The starting design was a 92-residue minibinder that laid its first helix across a largely nonpolar patch on a putative UspA domain protein from Nitrososphaera, and paired a short strand with the target's last strand. Every structure and outcome described here is a model's prediction, and none was measured in an experiment.

Target sequence: MPSAILPKRILVPLDGSDPSFQAAKYAIKLAKMAKAEIIFMHAVVNPPYVEYKAAGLVIVRYIEEAKRHSEMWYKNLGELAAKEGVKASSETILDIASAADSIIKYAESKNVDLIVMGTHGRTGIKRFLIGSVANGVVTHAKCSVLVVR

Starting design: SARLIRELLMTAFTLLVILIVNDDDDDDDDDDDDVFVVKNGKVYTKKDLEDILKKLEELVKENGDDVDEAKAMLKVLMMVYREYKRRKRRKQ

Along that helix, the binder's L9, M10 and F13 met the target's N-terminal loop, while its T14, V17, I18, V21 and N22 lay against the target helix spanning Y26 to A34. Binder residues 34 to 39 ran beside target residues 142 to 149, and the third helix also reached the N-terminal loop. Each design below made replacements in the parent, meaning the best binder up to that point.

The first design carried D30W, in an aspartate-rich binder loop where D30 had no lasting contact with the target. After the replacement, the predicted affinity was about the same. The tryptophan found no steady partner either, and a few contacts shifted elsewhere. A large nonpolar side chain presumably offers little without a surface to bury it against. The parent stayed.

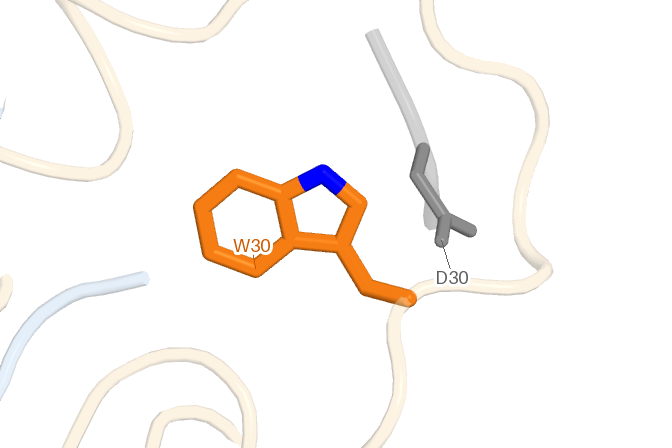
D30W, with the old binder overlaid on the new pose, old side chain gray and new orange; target residues, blue in the close-ups, are too distant to appear. Only one of the repeated predictions is pictured each time, with dashes for its possible hydrogen bonds; the description keeps to bonds found in a majority of the models.

M10H changed a first-helix methionine that rested on the target's P7. It greatly weakened predicted binding and was dropped. The model could no longer place the binder with confidence. Histidine's polar ring may be costly to bury where methionine had offered a greasy surface to the proline.

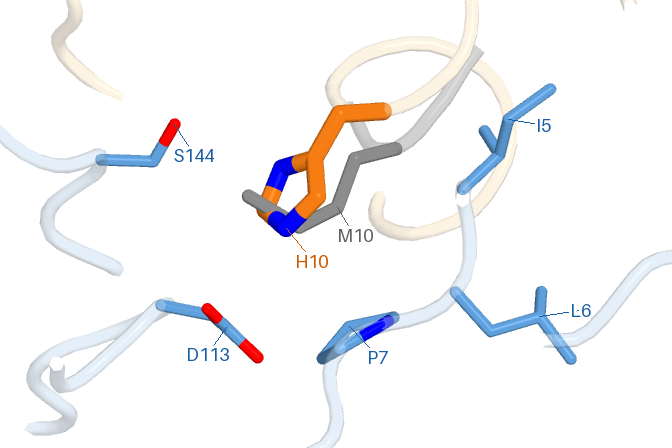
M10H beside the target's I5, L6, P7, D113 and S144.

E69R reversed a charge in the third helix, where E69 touched the target's P2 and I5 and hydrogen-bonded to the backbone of its A4. Relative to the parent, it seemed to strongly disfavor the modelled complex, and was discarded. Arginine kept only the P2 contact. It probably fitted this loop poorly, and it cannot accept a hydrogen bond as glutamate can.

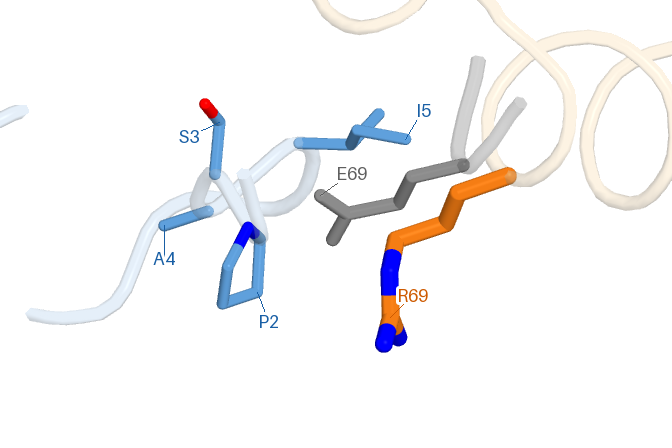
E69R with target residues P2, S3, A4 and I5.

The next design combined L9F and V38L. L9 leaned on the target's I5, while V38 touched its V138 and shared a backbone hydrogen bond with its V145. Predicted affinity was far lower, and the pair was dropped. No reliable pose emerged. Both replacements added bulk, so crowding is plausible, but neither can be singled out.

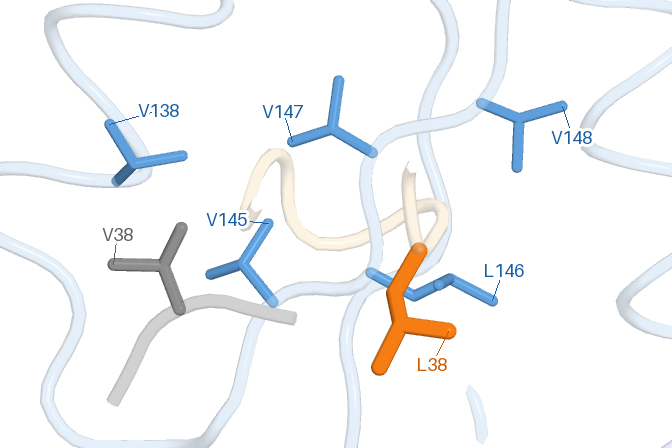
V38L, overlaid on the earlier design's pose, near the target's V138 and V145 to V148.

L9F was then paired with K39I, replacing a lysine that hydrogen-bonded to the backbone of the target's K142 and lay against its S144. Together they sharply weakened predicted binding and were not kept. Again the binder had no dependable placement. Isoleucine cannot make lysine's side-chain hydrogen bond, though L9F, common to both designs, was also a suspect.

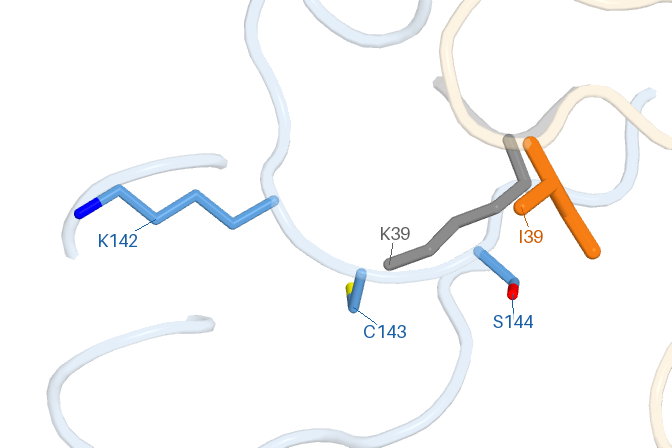
K39I next to the target's K142, C143 and S144.

V17F enlarged a first-helix valine nestled against the target's L30 and M33. Compared with the parent, it appeared to make the computed complex much less favorable, so it was set aside. The ring reached the target's Y26 and K29 as well, and the binder's D34 gained a salt bridge to R149. But the binder's T14, I18 and V21 each lost a contact with the target helix, suggesting that the ring propped the helices apart.

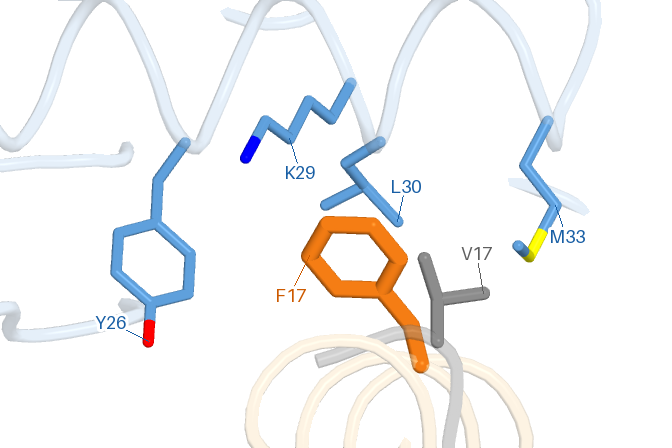
V17F among the target's Y26, K29, L30 and M33.

T14V altered a threonine sitting against the target's L30 and L146. After this replacement, the predicted affinity was higher, and the design became the parent. Valine touched the same leucines. It has nearly threonine's shape, with a methyl in place of the hydroxyl, so the gain probably came from removing a polar group from an oily site without disturbing the fit.

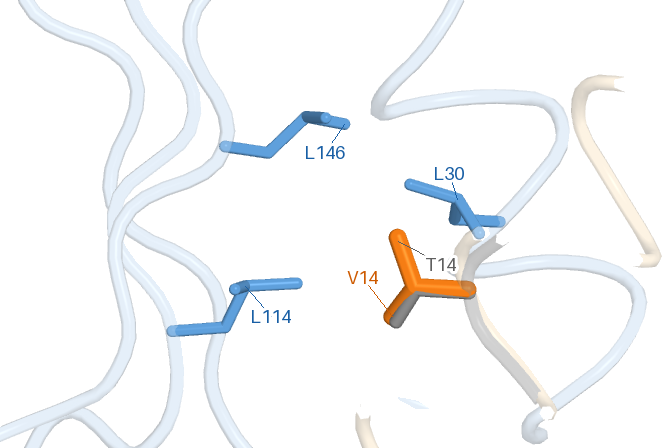
T14V with the target's L30, L114 and L146.

D34L and F36L came next. The binder's D34 made a backbone hydrogen bond to the target's R149; F36 made one to V147 and rested on both V147 and I130. The pair weakened predicted binding and was dropped. The new L34 met the target's Y26 and V148, L36 met L146, and the binder's V35 took over the bond to V147. The strand seems to have slipped out of register, giving up its backbone bonds to R149.

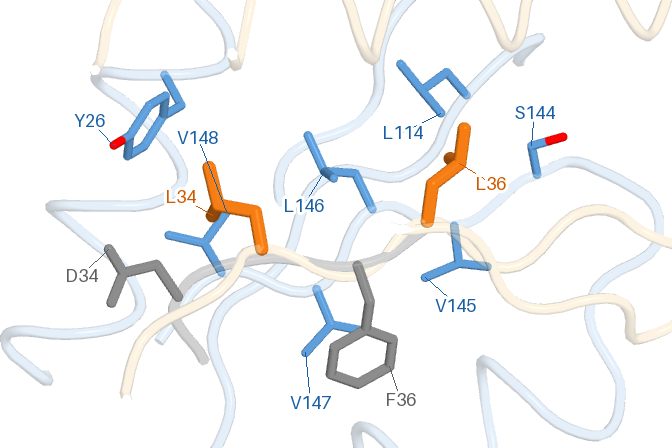
D34L and F36L near the target's Y26, L114 and S144 to V148.

Another design joined V17I, at the valine facing the target's L30 and M33, with V38L, at the one beside its V138 and V145. Against the parent, this seemed to heavily disfavor the predicted complex, and it was not retained. I17 kept its partners, but L38 only grazed the target's S144, and the binder's V35 and F36 lost side-chain contacts. That hints at a loosened strand, though neither replacement was tested alone.

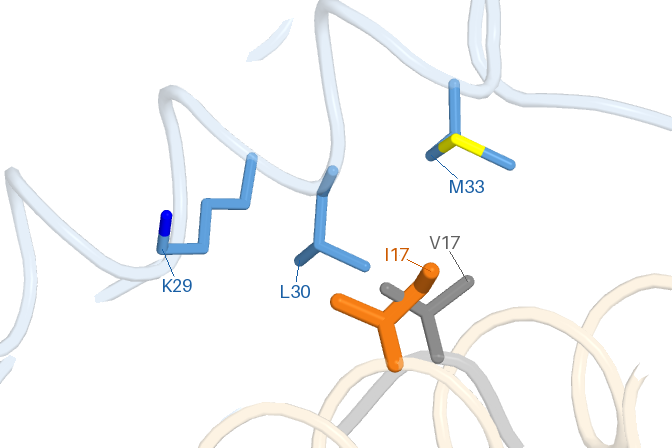
V17I facing the target's K29, L30 and M33.

F13L shrank a side chain that spanned the target's L6, P7, M33 and A34. Afterward the computed affinity was much lower, and the parent stood. Leucine reached only L6, and the binder's F36 lost I130. The broad ring was probably needed to bridge the target's N-terminal loop and its helix.

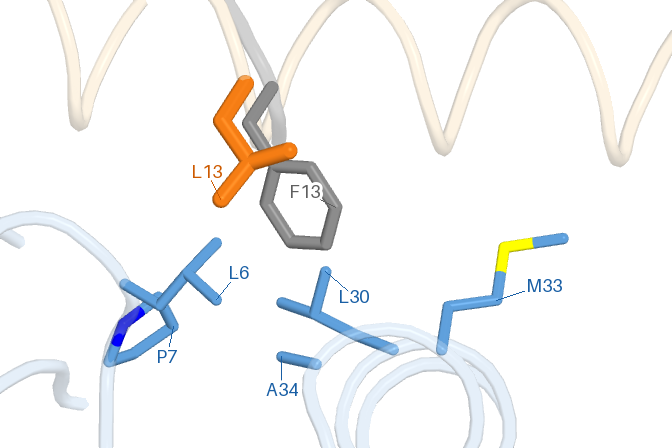
F13L with the target's L6, P7, L30, M33 and A34.

V17L and V35L lengthened two valines, the first against the target's L30 and M33, the second against its Y26 and V148. They greatly weakened modelled binding and were discarded. Both leucines kept those partners and some contacts appeared elsewhere, but the binder's V14 lost L30 and its I18 lost Y26. This echoed V17F and may again reflect crowding, although V35L could have contributed.

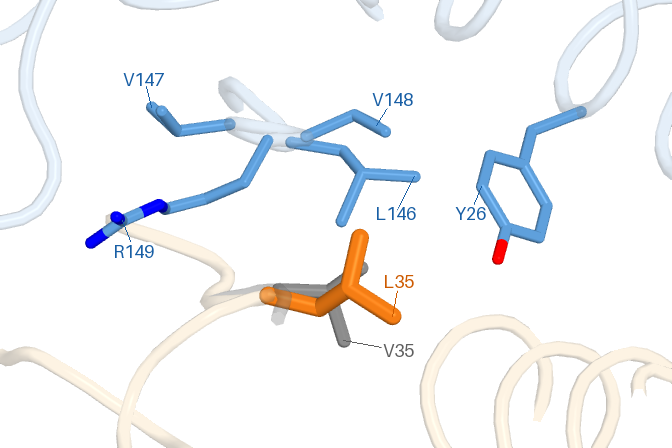
V35L beside the target's Y26 and L146 to R149.

N22Y was tried with V38R. N22 touched and hydrogen-bonded to the target's Y26, and V38 sat by its V138 and V145. Relative to the parent, the pair seemed to strongly disfavor complex formation in the model, and was dropped. Y22 stayed against Y26 without the hydrogen bond. R38 kept the strand pairing and added bonds to the backbone of the target's V138, T139 and A141. Those may not have repaid the cost of partly burying a charge, but the contacts alone do not explain so large a drop.

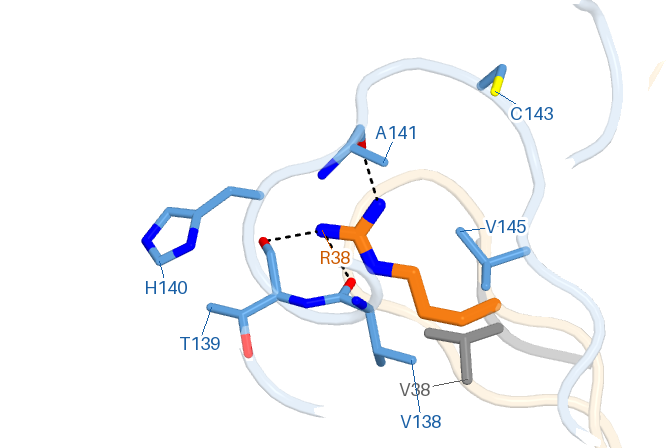
V38R near the target's V138 to A141, C143 and V145.

L9W and F36Y changed the leucine on the target's I5 and the phenylalanine against its I130 and V147. With both in place, predicted affinity was far lower, and neither was kept. W9 reached the target's L6 as well as I5, while Y36 held V147 but lost I130. An added hydroxyl may suit that nonpolar spot poorly, or the tryptophan may have been too bulky.

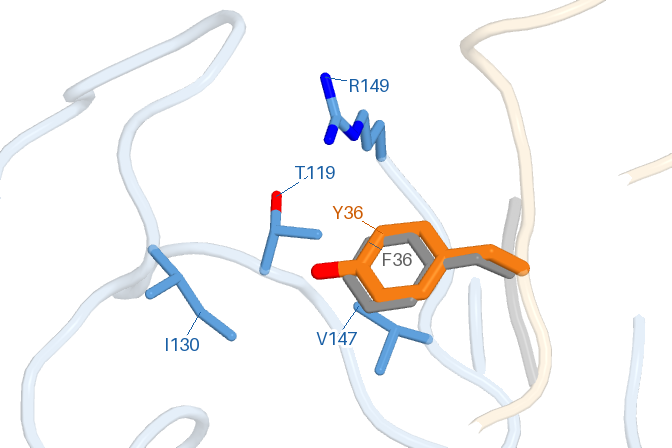
F36Y with the target's T119, I130, V147 and R149.

F13P and F36E replaced the ring lying between the target's N-terminal loop and helix, and the ring covering its I130 and V147. They severely weakened predicted binding and were dropped. The model settled on no trustworthy pose. Proline tends to break a helix, and glutamate brings charge to a greasy surface, so either could have been responsible.

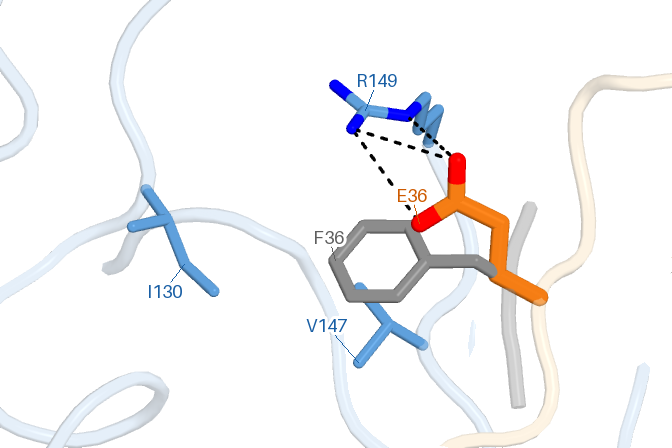
F36E beside the target's I130, V147 and R149.

N22K and D34R put positive charges at the asparagine bonded to the target's Y26 and the aspartate paired with its R149. Relative to the parent, they seemed to leave the predicted complex about as favorable, so the parent remained. K22 and R34 still touched those partners but lost the hydrogen bonds, and the binder's V35 and F36 each shed a contact. The bonds were perhaps worth little at the wet rim of the interface.

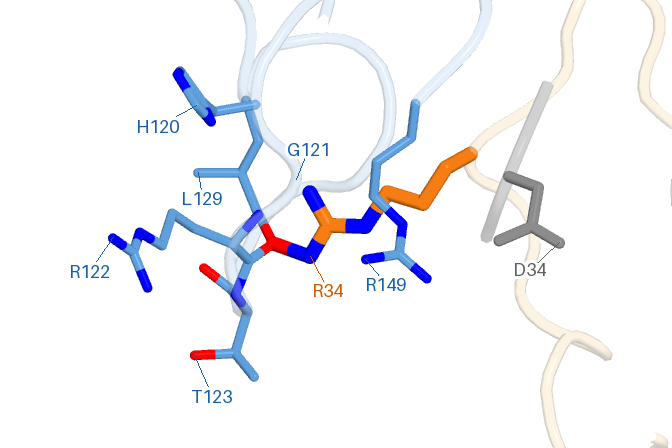
D34R near the target's H120 to T123, L129 and R149.

M10F was combined with M78R. M10 touched the target's P7, while M78, in the third helix, had no steady target contact. After these replacements, the predicted affinity was higher, and this design became the parent. F10 spread across the target's L6, P7, D113, L114 and S144, the binder's I18 gained L30, and R78 stayed clear of the interface. A nonpolar ring filling spare room is a plausible explanation, consistent with polar histidine faring poorly there, but an indirect effect of M78R cannot be excluded.

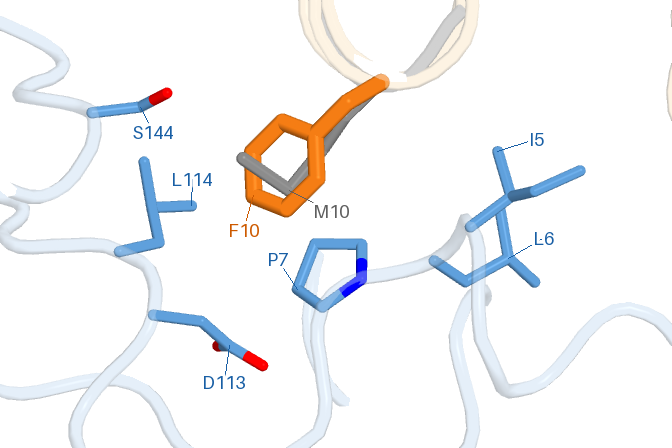
M10F among the target's I5, L6, P7, D113, L114 and S144.

D30E lengthened the loop aspartate that made no lasting target contact. It left predicted binding essentially as it was and was not adopted. Glutamate, like tryptophan earlier, found no regular partner, which suggests the position lies outside the interface.

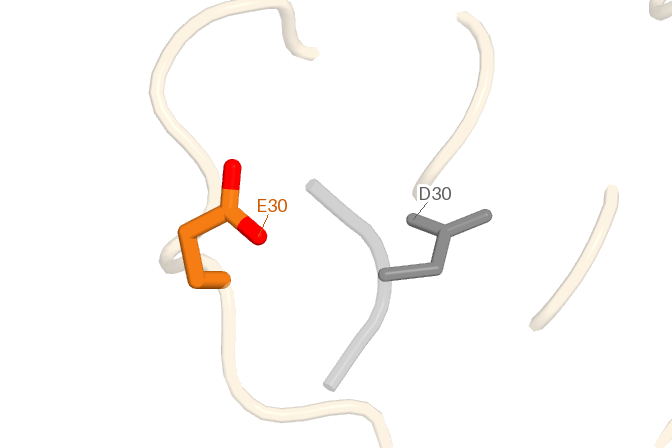
D30E, with the old binder overlaid on the new pose and no target residue near enough to be drawn.

The best design overall therefore carried M10F, T14V and M78R. It was predicted to bind better than the starting design, with a confidently modelled interface.

Final design: SARLIRELLFTAFVLLVILIVNDDDDDDDDDDDDVFVVKNGKVYTKKDLEDILKKLEELVKENGDDVDEAKAMLKVLRMVYREYKRRKRRKQ

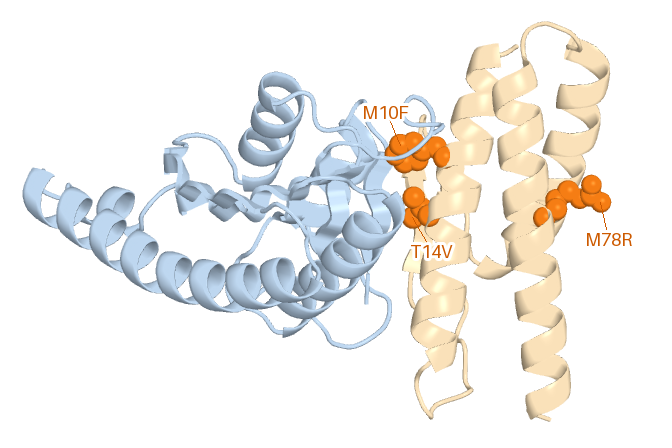
The final complex, target pale blue and binder pale orange, with the side chains changed from the start as orange spheres.

For this target, the predictions favor a closely fitted nonpolar helix face beside a paired strand. On the binder's helix, they favor phenylalanine at 13 to bridge the target's loop and helix, valine at 14 against its L30 and L146, and a small valine at 17 against its L30 and M33. Phenylalanine also appears to suit position 10, though it was tested only alongside M78R.

On the binder's strand, the predictions favor keeping the backbone pairing with the target's V145 and V147, with valines at 35 and 38, phenylalanine at 36 and lysine at 39. That evidence comes from paired replacements, as does the case for leucine at 9. Glutamate was preferred to arginine at binder position 69, while 22, 30 and 34 tolerated some change. The things to avoid appear to be polar groups in the greasy core, a smaller side chain at 13, and extra bulk at 9, 17 or 38, even when it adds contacts.